Biochemist: The target is a DUF4326 domain-containing protein from Actinomycetes.

Target sequence: MPQRIQRKRTKGWRMPEGAIYVGRPTIFGNPFVIGAIADRRYFGIVQQIEVAGPAHAVELYRDWLTNPHSSFITGFARMHPTLIIDKLRGRDLACWCPLSSPCHADVLLEVANS

Starting binder: DEEEQERRKILAIFVYVDDFRDVVEEMLESGKGDKKKLKKARDLTKAARKIYKRYKKRGSLSEKDMRRLERLYEELKELAIEIFL

Modelled complex:
């Protein structure tokens, strides 16, 4: 089964063969930055929501990526699910996030291998 | 307030810039990817970080620096598509 991998900055760490890095600045990266603002269209106005932590960032990413009616404005092109499946199905996904922490890579694993 | 909103916008840009720089440096070291495009990304992230240093020193950005930062950010986003997709 495809799994999350923590990419590390320690000397000697190497990306396993066949794994794909899905963090920024790749198209798969999470545009919702902890401590920054997520903009959302709400009844004709732009609502500003602070991204409060890792789980919140992932929740927003899930909505943005998977909800065809998502109202979030990120400034990045949203990927169609078929592109995610085509590129990522069956592949382990790497990001900087500790494995104990929520990560947008979890959303990508779900979408790519559904 | 507007100063706090600007700060949060700038934060989002620099998290992206720093992640880009780190990936580019690793790819150049390992000999992966299109070297010409990676060197361009390195130059653009370096330019953006000069603006960030001024921001940290002053607590705000001039209108000119903000426009330049936004242009660099858009250029980096386009370049990321070329490099990674």
């Amino acid at each position: 089964m495809p799994q999350r991998i923590q990419r590390k900055r320690t000397k000697g760490w190497r990306m396993p063969e066949g794994a794909i890095y899905v963090g920024r600045p790749t198209i798969f990266g999470n545009p919702f930055v902890i401590g920054a603002i997520a903009d959302r269209r709400y009844f004709g106005i732009v609502q500003q929501i602070e991204v409060a932590g890792p789980a919140h960032a992932v929740e927003l990413y899930r909505d943005w990526l998977t909800n065809p009616h998502s109202s979030f404005i990120t400034g990045f092109a949203r990927m169609h699910p078929t592109l995610i499946i085509d590129k990522l199905r069956g592949r382990d996904l790497a990001c900087w996030c500790p494995l104990s922490s929520p990560c947008h890579a979890d959303v990508l694993l779900e979408v790519a291998n559904s | 307030d507007e100063e706090e909103q600007e700060r949060r916008k700038i934060l989002a840009i620099f998290v992206y810039v720093d992640d880009f720089r780190d990936v580019v440096e690793e790819m150049l070291e390992s000999g992966k990817g299109d070297k010409k495009k990676l060197k361009k990304a390195r130059d653009l992230t370096k330019a953006a970080r000069k603006i960030y240093k001024r921001y940290k020193k002053r607590g705000s950005l001039s209108e000119k620096d903000m426009r330049r930062l936004e242009r660099l950010y858009e250029e980096l986003k386009e370049l990321a598509i070329e490099i990674f997709l």

All structures and binding outcomes here are computed from models of the complex, not measured.

The first mutant is A12Y+F20L+K77V+L85I. Binder residues A12, F20 and L85 touch target V33, P25 and I27 respectively, while K77 lies against target F76 and hydrogen-bonds to the G75 backbone. Would adopting it improve predicted binding?

Structural biologist: No, it is a large setback, with no reliable placement on the target. Tyrosine may crowd V33, and valine cannot make lysine's hydrogen bond, but the effects are inseparable. The starting design remains our baseline.

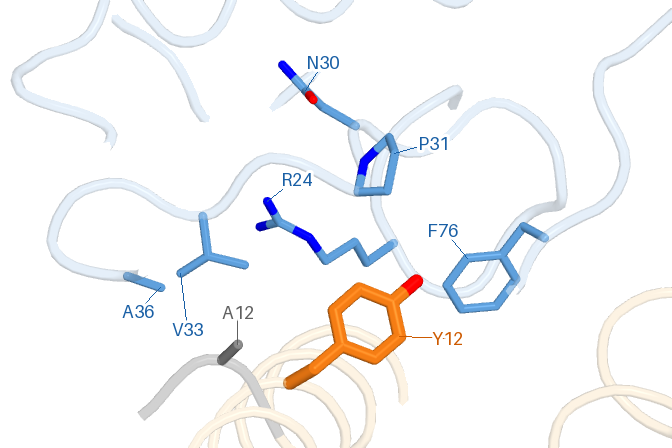
A12Y, with the old side chain gray, the new one orange and target residues, including V33 and A36, blue. Throughout, dashed lines are the polar contacts of just the one model drawn; some don't hold up in repeat predictions, and the text doesn't count them.

Biochemist: In Q5E+F20Y+D22E+K77E, F20 and K77 change again. Binder Q5 hydrogen-bonds to target Q48, and D22 forms a salt bridge with target R9. Is this a better or worse binder in the model?

Structural biologist: Much worse, and it has no trustworthy pose. Reversing the charge at 77 could spoil the bond to G75, though any of the substitutions might contribute.

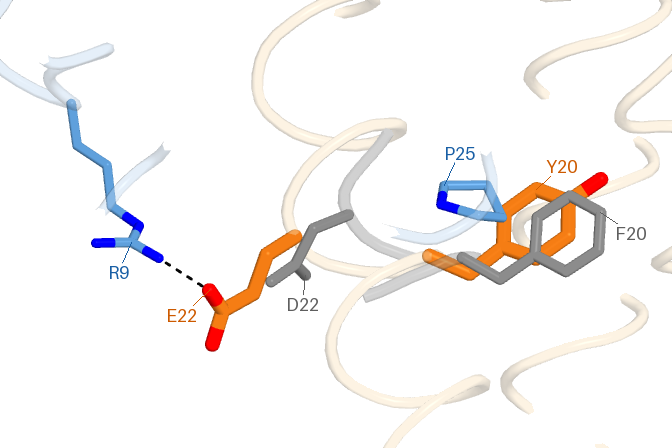
D22E and F20Y with target R9 and P25.

Biochemist: Besides replacing Q5, Q5K+V23D+Y73V+A80I alters binder V23, against target Y21 and P25; Y73, against F76; and A80, against P25. Would predicted binding differ from the baseline's?

Structural biologist: Yes, it is far weaker, and the model cannot settle on a complex. One plausible cost is putting aspartate's charge against nonpolar rings, where it would lose water without compensation.

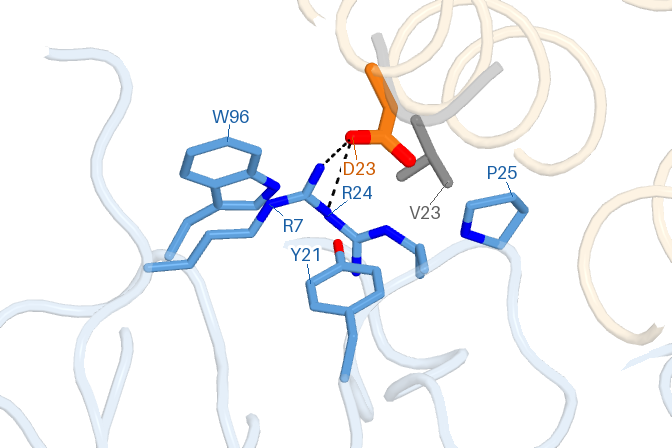
V23D with target residues including Y21 and P25.

Biochemist: D1S+Q5M changes binder D1, which has no regular target partner, and Q5, which bonds to target Q48. Which is predicted to bind more tightly, mutant or baseline?

Structural biologist: The mutant, which becomes the baseline. M5 gives up the hydrogen bond but lies against both Q48 and I37 on the target's strands, while S1 stays free. Methionine's flexible, nonpolar chain probably helps by covering I37, though serine's share isn't isolated.

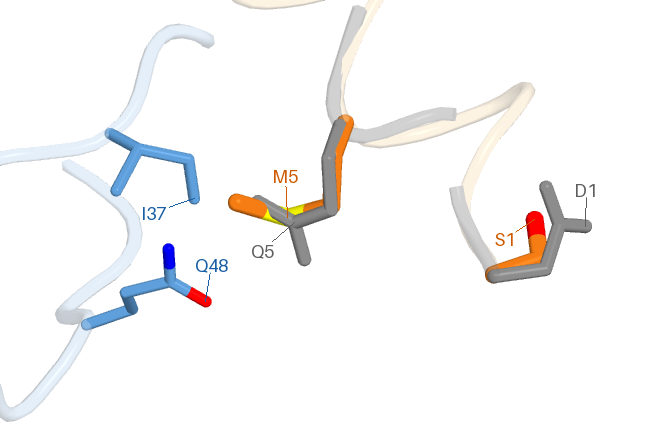
Q5M and D1S, with target I37 and Q48.

Biochemist: R8H+L11N+A12V+V15S runs along the binder's first helix. R8 rests against target A36 and I37, hydrogen-bonds to the G35 backbone and pairs with E50. L11 touches target G35, A12 touches V33, and V15 touches R24 and V33. Would switching improve the prediction?

Structural biologist: No, it falls sharply. H8 retains only I37, N11 loses its contact, and M5 slips off I37. V12 and S15 still meet V33, and S15 hydrogen-bonds to R24. I suspect histidine lacks the reach and dependable charge to replace arginine.

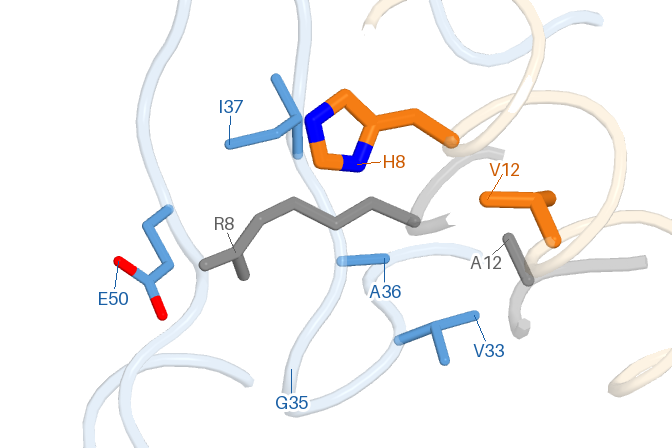
R8H and A12V with target V33, G35, A36, I37 and E50.

Biochemist: R8L+F20K replaces that same arginine and the phenylalanine against target P25. Does the model make it a better or worse binder?

Structural biologist: A far worse one, without a dependable pose. Leucine cannot supply arginine's polar bonds, and lysine brings charge to a nonpolar contact. Either could be responsible.

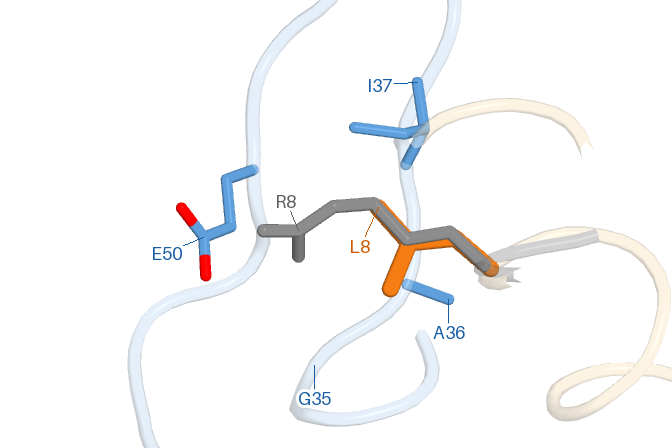
R8L, laid onto the baseline's pose, with target G35, A36, I37 and E50.

Biochemist: Now V15T+D18N+E26D+S30E. Binder V15 touches target R24 and V33, and E26 pairs with target R7; D18 and S30 have no lasting partners. Should we expect any difference in binding?

Structural biologist: Yes, predicted binding is stronger, and all these substitutions enter the baseline. D26 forms salt bridges with both R7 and R9. T15 keeps only V33, N18 and E30 stay free, and binder L85 leaves target I27. The shorter acid may sit better between the arginines, although it isn't tested alone.

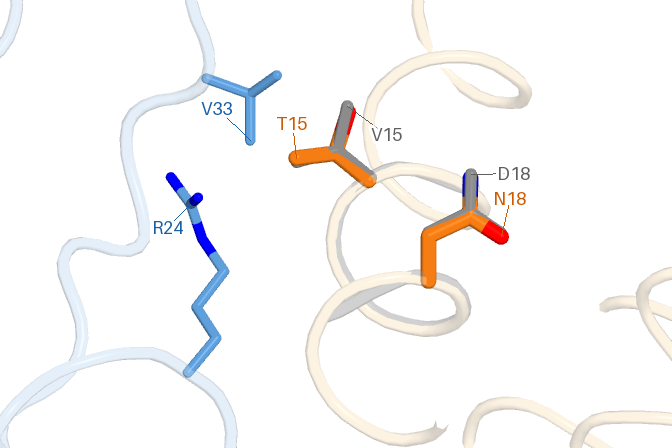
V15T and D18N, with target R24 and V33.

Biochemist: R8L+A12I+T15D+F84I changes R8 again, the binder's A12 and T15 against target V33, and F84 against target P25 and T26. Which binds more tightly in the model, this or the baseline?

Structural biologist: The baseline, by a wide margin. L8 keeps only A36, I12 stays on V33, D15 disengages, and I84 meets Y21, T26 and F28. Binder M5, L11 and D19 also lose interactions. Removing arginine's bonds may loosen the whole helix, and an acid probably suits V33 poorly.

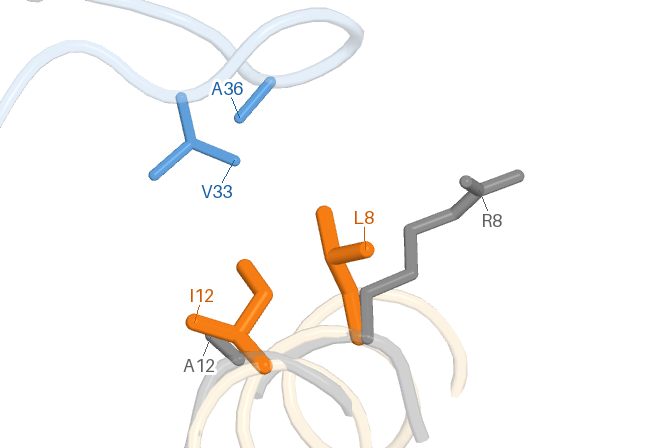
R8L and A12I with target V33 and A36, the old binder laid onto the new pose.

Biochemist: Take M5L+F20M+D26E+Y73H. Binder M5 touches target I37 and Q48, F20 touches P25, D26 bridges R7 and R9, and Y73 meets F76. Would it be a predicted improvement?

Structural biologist: No, a setback. L5 and M20 preserve their contacts, but E26 pairs only with R7 and H73 merely grazes F76. That fits a preference for aspartate at 26 and a larger ring at 73, without separating them.

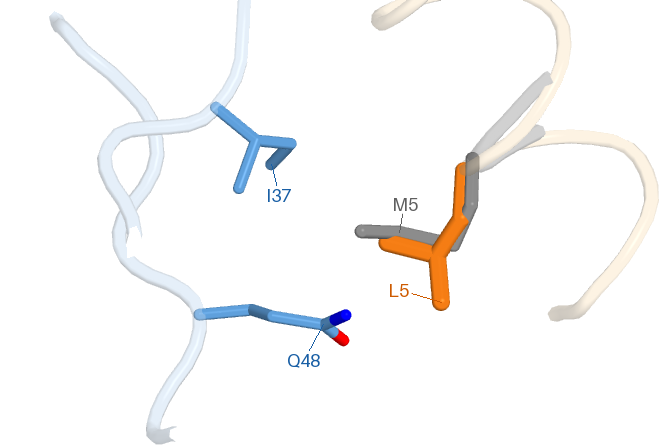
M5L with target I37 and Q48.

Biochemist: In D19V+K77I, binder D19 has a salt bridge with target R24, and K77 contacts G75 and F76. Better or worse, as modelled?

Structural biologist: Far worse, with no credible bound arrangement. Both substitutions remove polar bonds and introduce beta-branched side chains, which helices tend to disfavor. This pair alone cannot tell us which matters more.

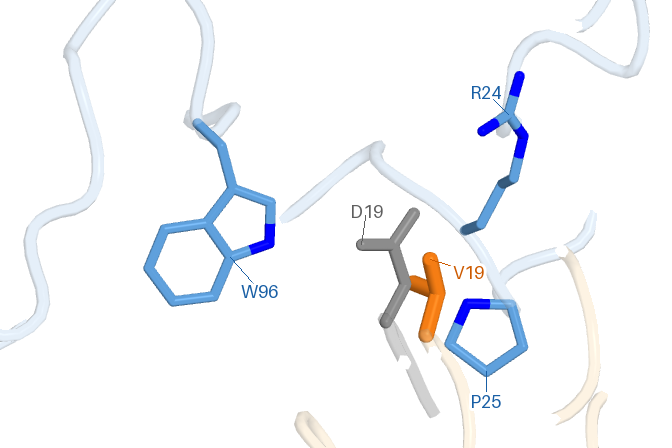
D19V with target R24, P25 and W96.

Biochemist: E2A+R58K changes binder residues in the first and second helices, neither consistently touching the target. Would it bind any differently?

Structural biologist: Essentially no differently, by prediction, so the baseline stays. A2 and K58 also remain out of contact, which probably explains it.

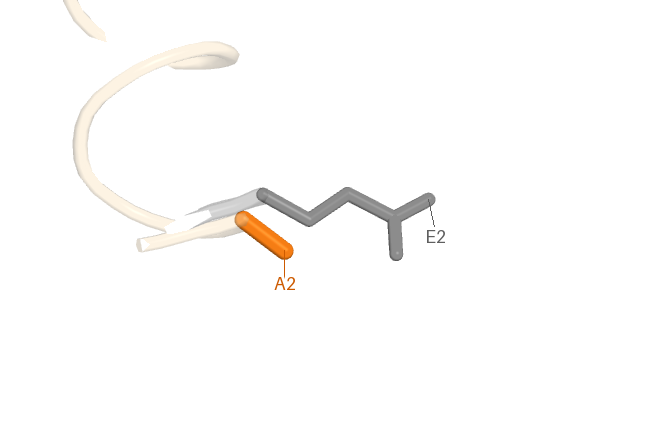
E2A, with no target residue close enough to be drawn.

Biochemist: D19A+R42Q replaces the binder's partner for target R24 and a second-helix residue away from the interface. Which has the tighter predicted binding, mutant or baseline?

Structural biologist: Neither; they look equivalent, and we keep the baseline. A19 still touches R24, binder T15 takes up contact with it as Y16 lets go, and Q42 stays free. The salt bridge seems dispensable, so the D19V+K77I result more likely reflects losing K77 or valine's shape.

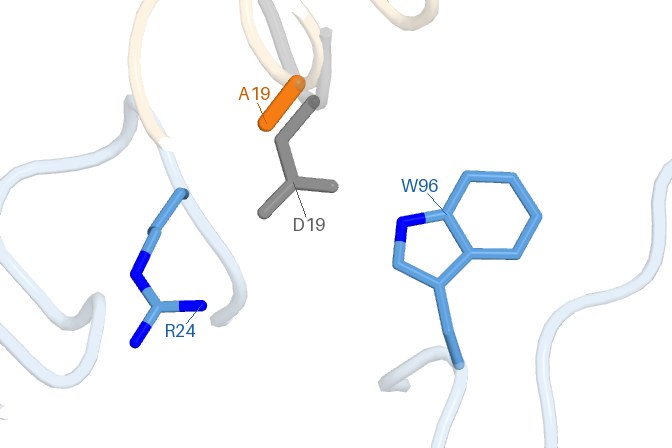
D19A with target R24 and W96.

Biochemist: What about Y16V+D26L? Binder Y16 lies against target R24, P25 and F76, and D26 pairs with R7 and R9. Would the swap improve modelled binding?

Structural biologist: No, it is a major setback. V16 reaches only R24, L26 touches R7 and W96 without salt bridges, and binder V23 loses P25. Valine seems too small to span the tyrosine's site, and leucine cannot complement the arginines' charge.

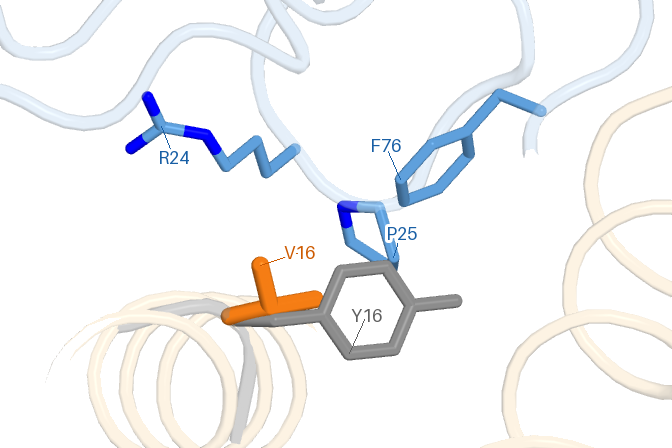
Y16V with target R24, P25 and F76.

Biochemist: A12T+Y16N changes that tyrosine along with the alanine beside target V33. Is the predicted binder better or worse?

Structural biologist: Much worse. T12 keeps V33, and N16 hydrogen-bonds to R24 but misses P25 and F76. The binder shifts, making new contacts elsewhere while its R8 loses close contact with A36, I37 and E50. The ring may help fix the helix's position, though threonine could also contribute.

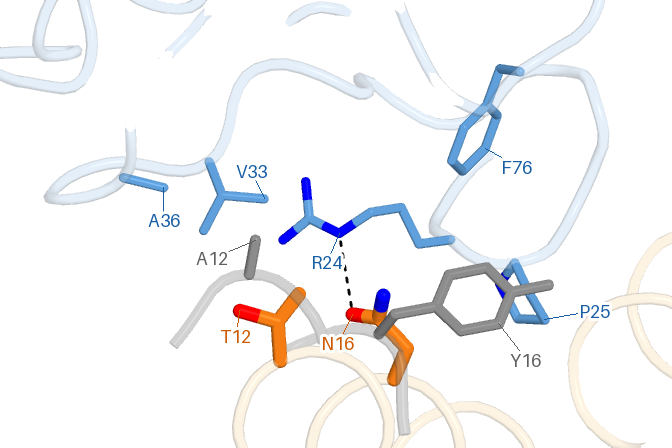
Y16N and A12T with target R24, P25, V33, A36 and F76.

Biochemist: R8K+Y16S+F20W+K77R changes the binder's contacts with the target strands, the R24–P25 loop and the G75–F76 loop. Does predicted binding change?

Structural biologist: Yes, it is much weaker, and the pose moves. K8 touches only G35, and S16 only hydrogen-bonds to R24. W20 spreads across Y21, P25 and T26, and R77 adds P25 to lysine's contacts, yet these gains don't compensate. Positive charge alone may be insufficient at 8, though losing Y16 confounds that reading.

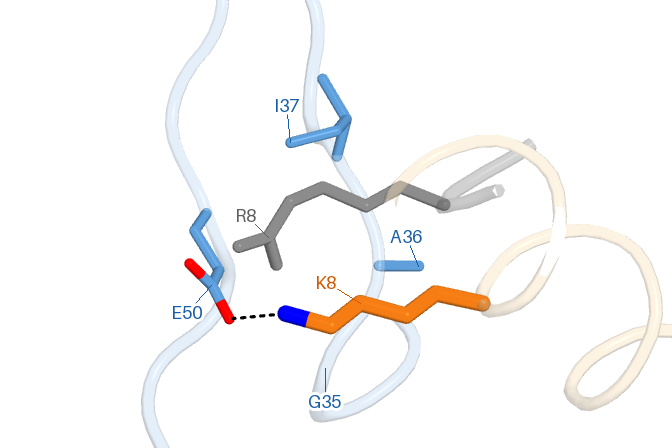
R8K with target G35, A36, I37 and E50.

Biochemist: R8Q+D26W+K77A+F84H replaces the binder's salt bridges to target E50, R7 and R9, its bond to G75, and its ring against P25 and T26. Which side does the binding prediction favor?

Structural biologist: The baseline, by far; the mutant finds no convincing pose. It probably gives up too many attachment points at once, and none can be singled out.

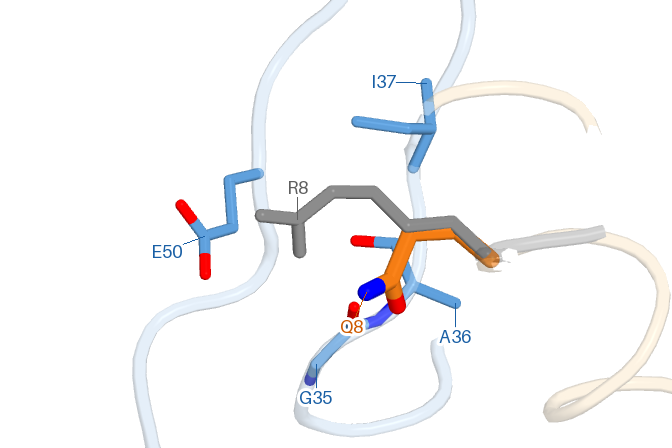
R8Q, laid onto the baseline's pose, with target G35, A36, I37 and E50.

Biochemist: A12E+D19Y changes the binder's alanine against target V33 and its aspartate paired with R24. Would adopting it improve predicted binding?

Structural biologist: No, it is a lateral change. E12 just brushes V33 and A36, while Y19 lies against R24 and W96. Binder L85 regains I27 and Y16 loses R24. Aromatic contact may offset the missing salt bridge, and position 12 apparently needn't be small.

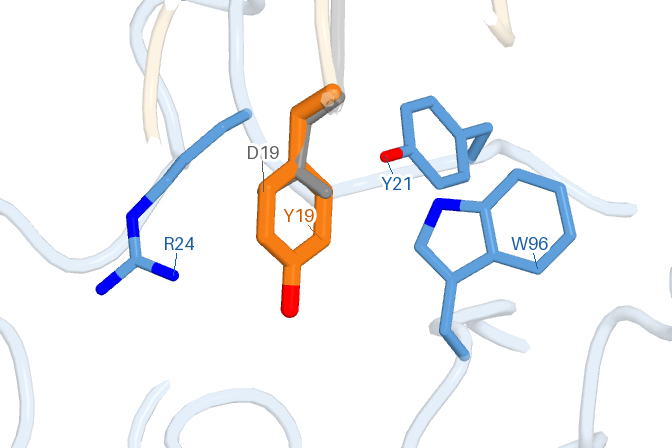
D19Y with target Y21, R24 and W96.

Biochemist: Which design comes out best overall?

Structural biologist: The baseline carrying D1S+Q5M+V15T+D18N+E26D+S30E. It is predicted to bind better than the start, with a confidently modelled interface.

Final sequence: SEEEMERRKILAIFTYVNDFRDVVEDMLEEGKGDKKKLKKARDLTKAARKIYKRYKKRGSLSEKDMRRLERLYEELKELAIEIFL

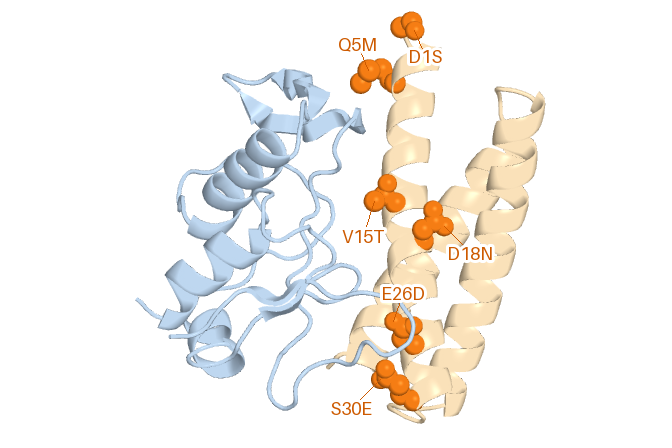
The final complex, with the target pale blue, the binder pale orange and side chains that differ from the start as orange spheres.

Biochemist: What does this target want from a binder?

Structural biologist: The predictions favor a long first helix spanning the target's strands and loops, supported by the third helix. On the strands, they favor nonpolar methionine at binder position 5 against target I37, and arginine at 8 to bond with G35 and E50. Binder L11, A12 and T15 cover target G35 and V33.

In the middle, they favor aromatic Y16, F20, Y73 and F84, with nonpolar V23, around target P25 and F76, plus K77 reaching the G75 backbone. Target R7 and R9 favor acids: binder D26 meets both, and D22 and E25 pair with R9. Position 19 is more forgiving, accepting alanine or tyrosine without predicted gain.

Avoid replacing R8, shrinking Y16, removing the charge at 26, losing the long basic side chain at 77, or putting charges against P25. Each accompanies large predicted losses, though always alongside other substitutions, so their individual importance remains an inference.